User: My target is a bacterial DUF86 domain-containing protein: MNPDIVLNKIEVIRRCLSRIEEEYANDDRNLQNFTKQDSIILNLQRCCEASIDLAMHAVSELQVGVPQTSRDAFDILLSQGIIDEKLAGNMKAMVGFRNIAAHDYQAVQLEILKAILNKHLADFIAFTNALKKFASS
My starting design is an antibody Fv: VH: QVQLVQSGAEVKKPGSSVKVSCKASGYIFTDDDIHWVRQAPGQGLEWIGVIEPFVGFTAYNQKFKGRATITADKSTSTAYMELSSLRSEDTAVYYCAREGVDEDGSSIGLDVWGQGTLVTVSS VL: QIQLTQSPSSLSASVGDRVTITCSASSSVYDIYWYQQKPGKAPKAWIYKTSNLQSGVPSRFSGSGSGTDYTLTISSLQPEDFATYYCQQQRLRSFTFGGGTKVEIK

Predicted complex (target, then binder):
């Protein structure tokens, strides 16, 4: 893989996660503040975008097919053993969130946002770890 | 085979600084994060912070923010932790530890620890 | 940030006893990690992601829990299990340790 692209996307993901943690502060009540909510959603969207870009770049280096969708990129990484089934499923769900956040912001459901913040932010970290290992091999 | 070897014990005066080194071997240094944890005599474990050597990202326990600086040198596979404005309550054994990951990229915790570095702060 | 409260802070038990150590988080965490430390030694990783035993950890150890409440259990205490056990959480890069539970053999 091109190390500059991998390093750039992981850095974006880490910055966005740090910003989300700052605004959310592990407290659902911060979602009542629309400024904090908007910042959290924007940074989640950017995490998703960077993850998609990283997945697409990794797939292009594998030369095993052309993904037709962003979700296809994660399926290809799964088929190559770079990520496991649980992580691939969760990252594909994040594509769904990103699509809503980018194109239909008013449809962002608070309960889905809470679930991501409480249970799934670590999936971004796990994804970066898997891609660091792939890039080092 | 995976090993973290720390620099030796230090005796420091209040108000000074200490820099502890942690040399990694037996794995690809940039693959895994390095944490710093201290333990005062008779006390529990206290997390200081972490560095991700691949990108240089750091995070700190708020208690140490402004006093602790964690760095890494990729060319020597060595992480460093510097603690400034030392006080007697900073007397502790300072550990570096690697955060390992499993095949799916999930953390398996601090799976390899250095031997510890005793830092004594006394007048 | 997230605080971890371990209970009890110390205990004495006989060889063969079932021992349970609790770790309660001030707010929901992803997983709990457990470490064993013997006097004068660095900690050892013991249980990761709540319930997975590290390599070489005897099967008499188990971990469980979710949300804010987690446990480490020793089904039949052995003399070599004398140690202090720490829980740890790592929500994003906000690591915290519990205060520790010292297990003494009667």
């Amino acid at each position: 893989m091109n190390p500059d692209i991998v390093l750039n996307k992981i850095e974006v993901i880490r910055r966005c996660l740090s910003r989300i943690e700052e605004e959310y502060a592990n407290d659902d009540r911060n979602l009542q503040n629309f400024t904090k909510q908007d910042s959290i959603i924007l940074n989640l969207q950017r995490c998703c975008e960077a993850s998609i870009d990283l997945a697409m770049h990794a797939v292009s280096e594998l030369q095993v097919g052309v993904p037709q969708t962003s979700r296809d990129a994660f399926d290809i990484l799964l088929s190559q053993g770079i990520i496991d089934e649980k992580l691939a499923g969760n990252m594909k769900a994040m594509v769904g969130f990103r699509n809503i956040a980018a194109h239909d912001y008013q449809a962002v459901q608070l309960e889905i946002l809470k679930a991501i913040l409480n249970k799934h932010l670590a999936d971004f970290i796990a994804f970066t770890n898997a891609l660091k290992k792939f890039a080092s091999s | 085979q995976v090993q973290l070897v720390q620099s030796g014990a230090e005796v420091k005066k209040p108000g000074s600084s200490v820099k502890v080194s942690c040399k990694a071997s037996g794995y690809i240094f940039t693959d895994d994060d390095i944490h710093w944890v201290r333990q005062a005599p008779g006390q529990g474990l206290e997390w200081i912070g972490v560095i991700e050597p691949f990108v240089g990202f750091t995070a700190y326990n708020q208690k140490f923010k402004g006093r602790a600086t964690i760095t890494a040198d990729k060319s020597t596979s060595t992480a460093y932790m510097e603690l400034s404005s030392l006080r007697s309550e900073d007397t502790a054994v300072y550990y570096c530890a690697r955060e390992g990951v499993d095949e799916d990229g999930s953390s398996i915790g601090l799976d390899v620890w250095g031997q510890g570095t005793l830092v004594t702060v006394s007048s | 940030q997230i605080q971890l409260t371990q209970s009890p802070s110390s205990l004495s038990a006989s060889v063969g006893d079932r021992v349970t150590i609790t770790c309660s988080a001030s707010s929901s965490v992803y997983d709990i990690y457990w470490y064993q430390q013997k006097p004068g030694k660095a900690p050892k990783a013991w249980i990761y992601k709540t319930s997975n035993l590290q390599s070489g950890v005897p099967s008499r150890f188990s971990g469980s829990g979710s949300g804010t409440d987690y446990t480490l259990t020793i089904s039949s205490l052995q003399p070599e299990d004398f140690a202090t056990y720490y829980c740890q959480q790592q929500r994003l890069r906000s690591f915290t340790f519990g205060g520790g539970t010292k297990v003494e053999i009667k």
How does it sit on the target?

Reply: All structures and binding outcomes here are computed, not measured. Numbering runs sequentially along each chain; H: and L: mark heavy and light chain residues, and target residues have no prefix.

In CDR-H2, H:F54 and H:V55 cover a hydrophobic patch around L7 and I10. H:D33 and H:E52 form salt bridges with R14 and K132, while CDR-H3 reaches D84, N129 and K133. The light chain lies against E21, N26 and the helix spanning L117 to I125.

User: In the first round, does L:R91->L help or hurt? This CDR-L3 arginine rests on N26 and hydrogen-bonds to the L117 backbone.

Reply: It hurts predicted binding, so the start remains the working design. Leucine's side chain cannot make that hydrogen bond, but the variant has no reliable placement on the target, leaving the cause uncertain.

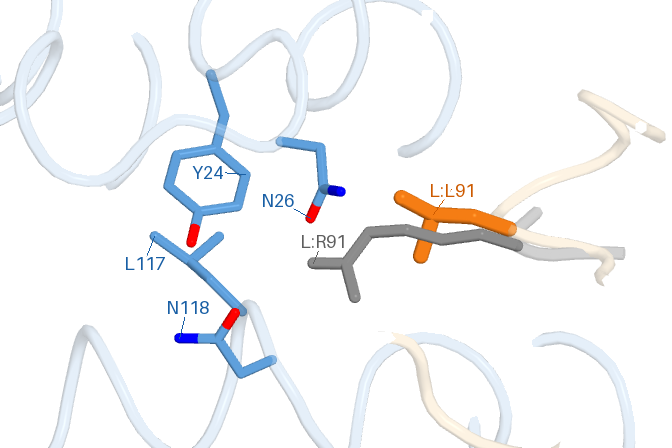
L:R91->L near Y24, N26 and L117, with the old side chain gray, the new one orange and target residues blue. Dashes in these pictures mark polar contacts in a single prediction; a bond that most other predictions lack is treated as absent in the text.

User: Tell me what H:F54->G/H:D102->E does to affinity. H:F54 touches V6, L7, I10 and K132, and H:D102 in CDR-H3 has a backbone hydrogen bond with K133.

Reply: It lowers predicted affinity, and the pair is dropped. No dependable bound structure emerges. Stripping the ring from a hydrophobic patch is a plausible cost, though neither change is tested alone.

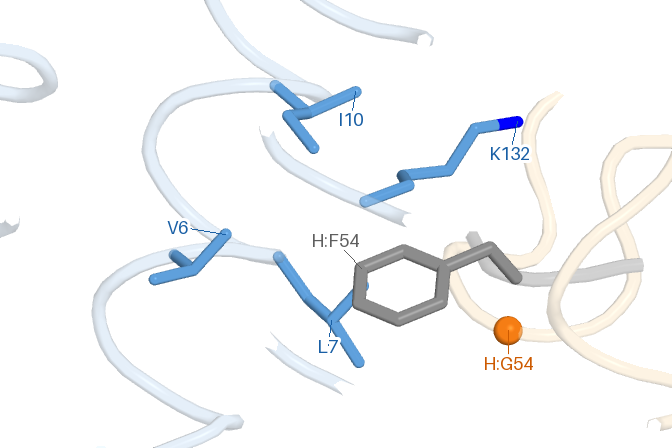
H:F54->G beside V6, L7, I10 and K132.

User: Is L:R93->F deleterious to binding? This CDR-L3 arginine sits near R14, another positive charge.

Reply: No, it is predicted to be highly advantageous, and it enters the working design. Phenylalanine nestles against R14, L17, S18 and I125, probably replacing repulsion with nonpolar packing. Elsewhere, H:T30 and H:D31 gain backbone hydrogen bonds with K132, while the salt bridges from H:D33 to K132 and H:E52 to R14 disappear.

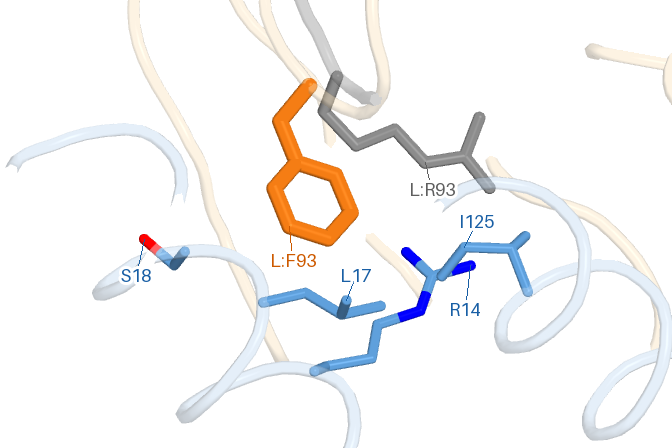
L:R93->F among R14, L17, S18 and I125.

User: Is L:S28->G better, worse or the same as the working design? This CDR-L1 serine only grazes N26.

Reply: About the same in predicted binding, so serine stays. Glycine makes no consistent contact, suggesting that this edge position contributes little.

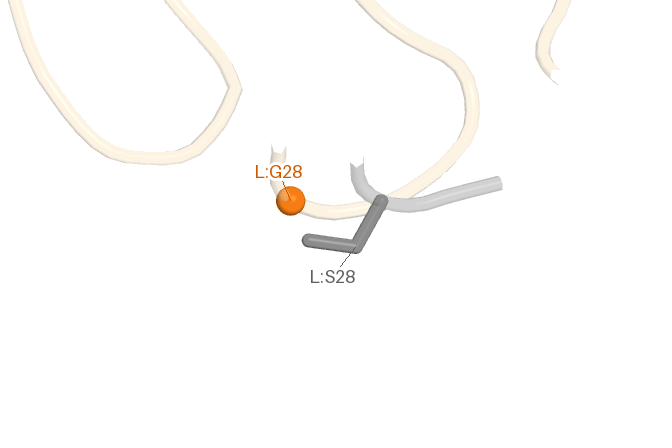
L:S28->G, with no target residue near enough to show.

User: Identify the impact of H:D104->T/L:R91->I on binding strength. H:D104 in CDR-H3 lies against the likewise negative D84. L:R91 now touches Y24 and N26, forms a salt bridge with E21 and bonds to the L117 backbone.

Reply: Predicted strength is essentially unaffected, and neither change is kept. Threonine meets D84 without a charge, while isoleucine retains only N26. Relief of repulsion may offset the lost contacts.

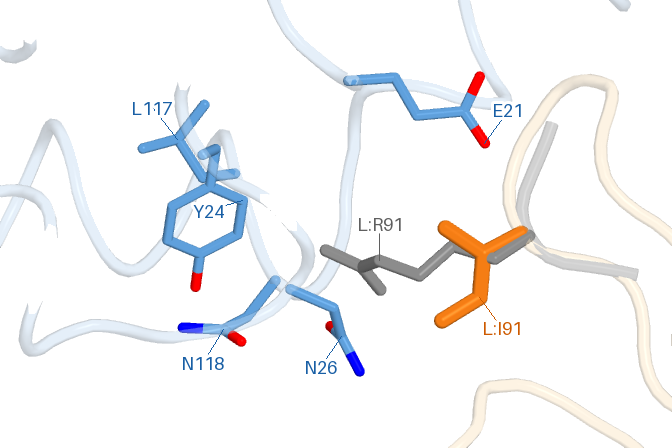
L:R91->I near E21, Y24, N26 and L117.

User: Does H:D33->E/L:R91->K help or hurt? H:D33 in CDR-H1 pairs with R14, and L:R91 has those same contacts.

Reply: It hurts modelled binding, so the working design stands. Glutamate preserves the R14 salt bridge. Lysine hydrogen-bonds to N26 but gives up E21, Y24 and L117, and L:L92 also loses E21. Conserving charge may not replace arginine's broad, flat tip, though the longer acid could share the blame.

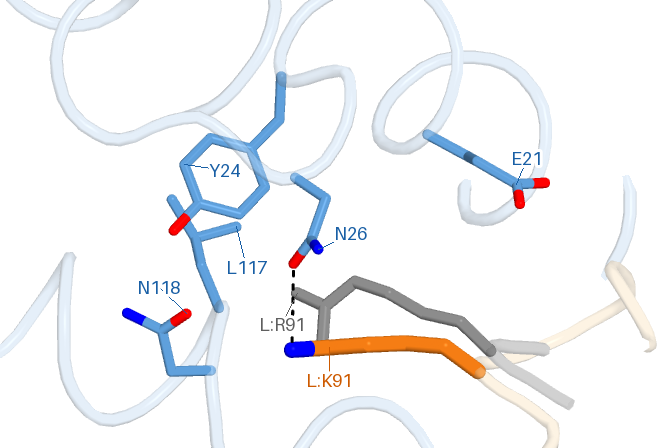
L:R91->K alongside E21, Y24, N26 and L117.

User: Tell me what H:D31->L/L:Y30->N does to affinity. H:D31 in CDR-H1 hydrogen-bonds to S136 and has a backbone bond with K132; L:Y30 in CDR-L1 leans on N118 and K119.

Reply: It raises predicted affinity, and both changes carry forward. Leucine keeps the backbone bond and trades S136 for packing against K132, whose long aliphatic stem can suit a nonpolar neighbour. Asparagine hydrogen-bonds to the N118 backbone. Either or both could supply the gain.

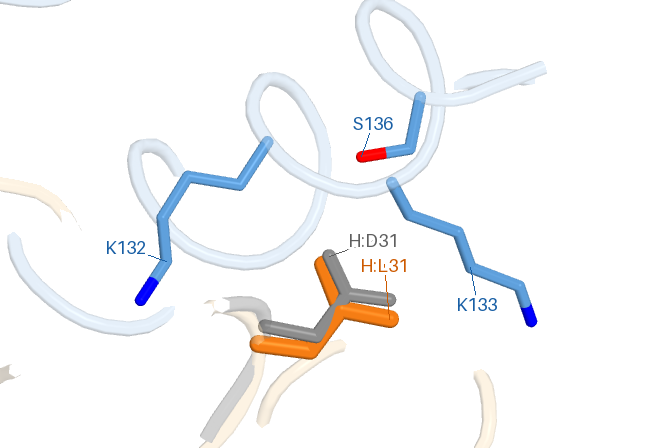
H:D31->L beside K132, K133 and S136.

User: Is H:T30->Y/L:R91->T deleterious? H:T30 in CDR-H1 has a backbone bond with K132, and L:R91 still engages E21, Y24, N26 and L117.

Reply: Yes, it is predicted to be deleterious and is set aside. Tyrosine loses the bond and merely brushes K132 and S136. Threonine hydrogen-bonds to E21, and L:L92 gains a backbone bond there, apparently too little to cover the losses at both positions.

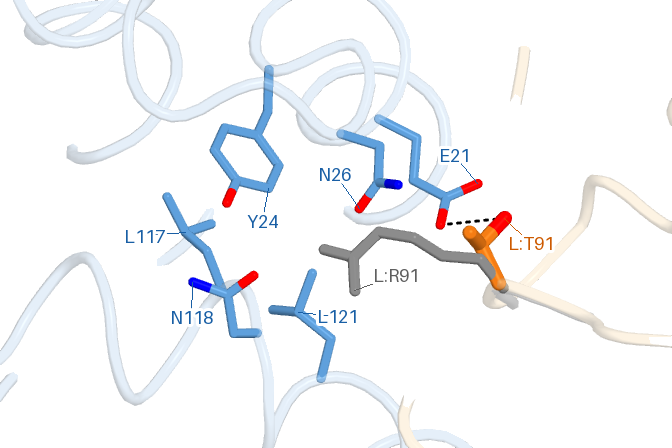
L:R91->T near E21, Y24, N26 and L121.

User: Is H:F57->Q/L:R91->W better, worse or the same as the working design? H:F57 in CDR-H2 lies over R14 and S18, and L:R91 sits as before.

Reply: About the same by prediction, so neither is adopted. Glutamine hydrogen-bonds to R14 and S18. Tryptophan spreads across E21, Y24, N26 and L121 without arginine's polar bonds. L:S94 gains a hydrogen bond to E21 as L:S27 loses one to N26. These exchanges may roughly cancel.

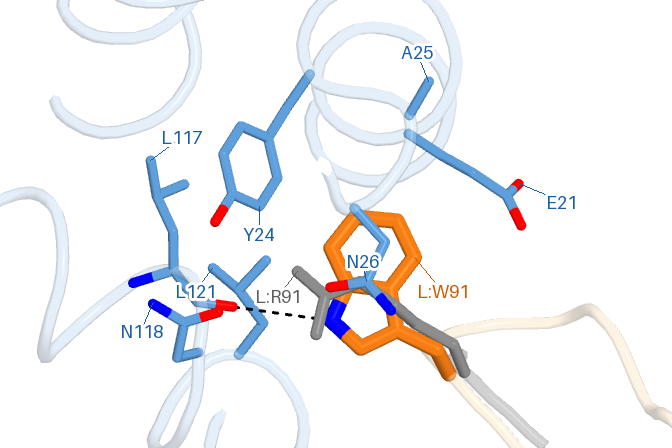
L:R91->W among E21, Y24, N26 and L121.

User: Identify the impact of H:L31->Q/H:V55->F on binding strength. H:L31 rests against K132, and H:V55 touches L7, I10 and E11.

Reply: Predicted strength decreases sharply, and both are discarded. Glutamine keeps the K132 backbone bond but shifts its packing to S136. The new phenylalanine misses I10, and neighbouring H:F54 loses V6, I10 and K132. Extra bulk may lever CDR-H2 off its patch, outweighing contacts gained elsewhere with N129 and K119, although this round cannot separate the two changes.

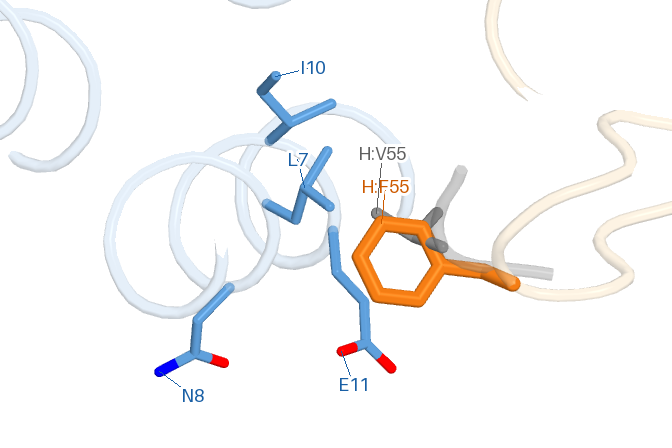
H:V55->F beside L7, N8, I10 and E11.

User: Does H:D33->I/H:G105->L help or hurt? H:D33 makes the R14 salt bridge, and H:G105 in CDR-H3 has a backbone bond with N129.

Reply: It hurts predicted binding badly, and the working design is unchanged. The variant cannot be placed with confidence, so explanations are tentative: isoleucine removes R14's charge partner, and leucine may crowd the helix where glycine allows a close approach.

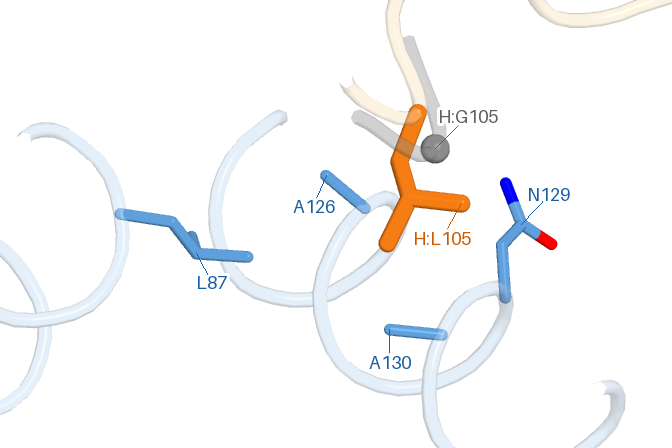
H:G105->L overlaid on the earlier design's pose, near L87, A126, N129 and A130.

User: Tell me what H:D104->Y/L:R91->Y does to affinity. H:D104 still abuts D84, and L:R91 contacts E21, Y24, N26 and L117.

Reply: It raises computed affinity, and both join the working design. H:Y104 lies across I82, I83 and D84, with no like charge to repel. L:Y91 gives up E21 but retains Y24, N26 and the L117 backbone bond. H:V101 gains N129 and L:S94 bonds to E21, while L:S27 releases N26. Broader, uncharged packing in CDR-H3 and a ring that can still donate a hydrogen bond in CDR-L3 may both contribute.

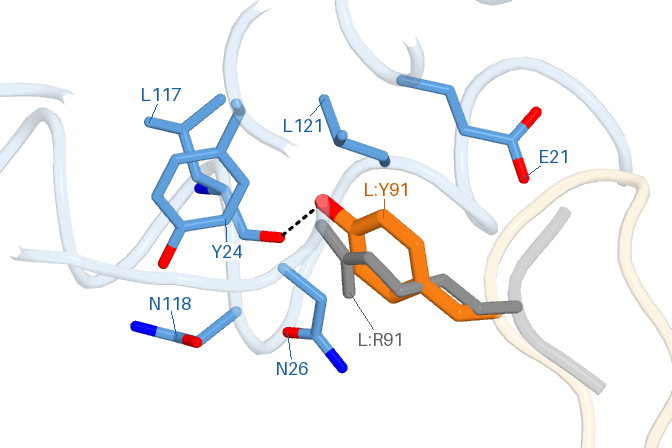
L:R91->Y near E21, Y24, N26 and L117.

User: Is H:L31->D/H:F54->M deleterious? Both current residues touch K132, and H:F54 also covers V6, L7 and I10.

Reply: No, it is predicted to be roughly neutral, and it is not carried forward. Aspartate exchanges K132 packing for the S136 hydrogen bond, keeping the backbone bond. Methionine holds only L7 and K132. The contacts do not readily explain the tie, though a flexible hydrophobic side chain may cover enough of the patch.

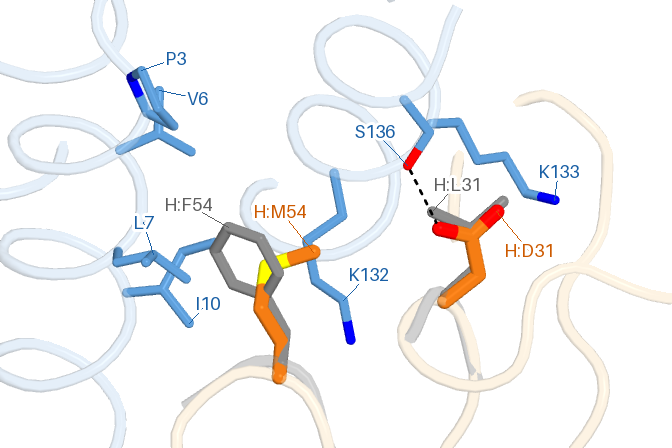
H:L31->D/H:F54->M with V6, L7, I10, K132 and S136.

User: Is L:L92->W better, worse or the same as the working design? This CDR-L3 leucine sits against L17, E21 and L121.

Reply: Worse in predicted binding, so leucine stays. Tryptophan keeps E21 and L121 but loses L17, while L:I2 and L:S27 regain N26. The large ring probably fits less well between the helices.

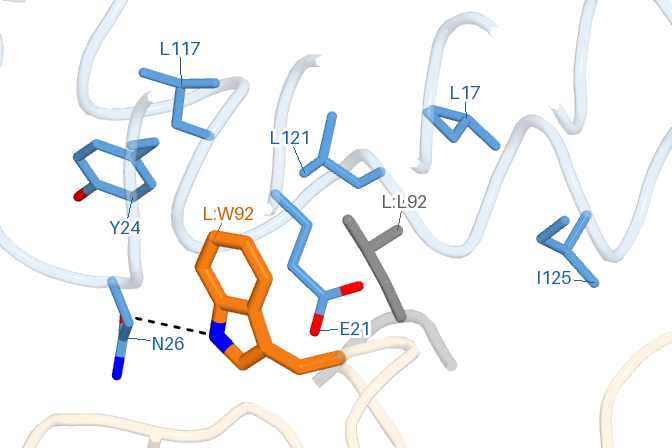
L:L92->W among L17, E21, L121 and I125.

User: Which design is best overall, and what does this target want?

Reply: The best, predicted to bind far better than the start, carries H:D31->L/H:D104->Y/L:Y30->N/L:R91->Y/L:R93->F: VH: QVQLVQSGAEVKKPGSSVKVSCKASGYIFTLDDIHWVRQAPGQGLEWIGVIEPFVGFTAYNQKFKGRATITADKSTSTAYMELSSLRSEDTAVYYCAREGVDEYGSSIGLDVWGQGTLVTVSS VL: QIQLTQSPSSLSASVGDRVTITCSASSSVNDIYWYQQKPGKAPKAWIYKTSNLQSGVPSRFSGSGSGTDYTLTISSLQPEDFATYYCQQQYLFSFTFGGGTKVEIK

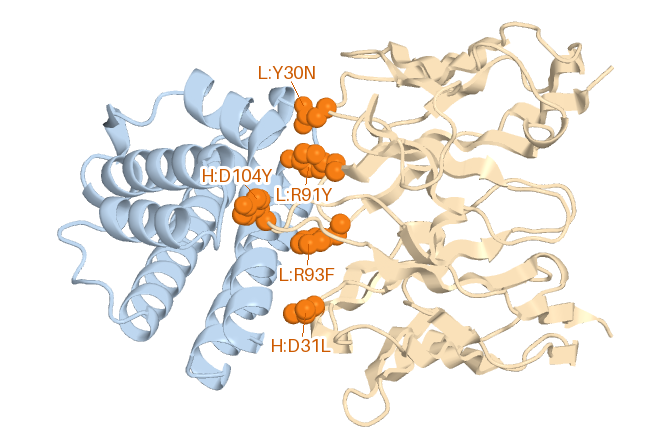
The final complex, with the target pale blue, the binder pale orange and side chains that differ from the start as orange spheres.

Its interface is modelled with confidence, and the predictions favor well-fitted hydrophobic side chains in two places. In CDR-L3, L:F93 gives the clearest individual gain, and L:L92 outperforms tryptophan. In CDR-H2, H:F54 and the compact H:V55 cover L7 and I10, with methionine apparently tolerated at H:54.

Around these, they favor keeping acids at H:33 and H:52 opposite R14 and K132, and the backbone bonds of H:T30 and H:G105, though H:E52 is never varied. Tyrosines at H:104 and L:91 are favored as a pair, as are H:L31 and L:N30.

They argue against a positive charge at L:93 beside R14, extra bulk at L:92 and, at least in the starting design, leucine at L:91. Paired changes also caution against removing the H:54 side chain, losing the H:33 charge, or enlarging H:55 or H:105.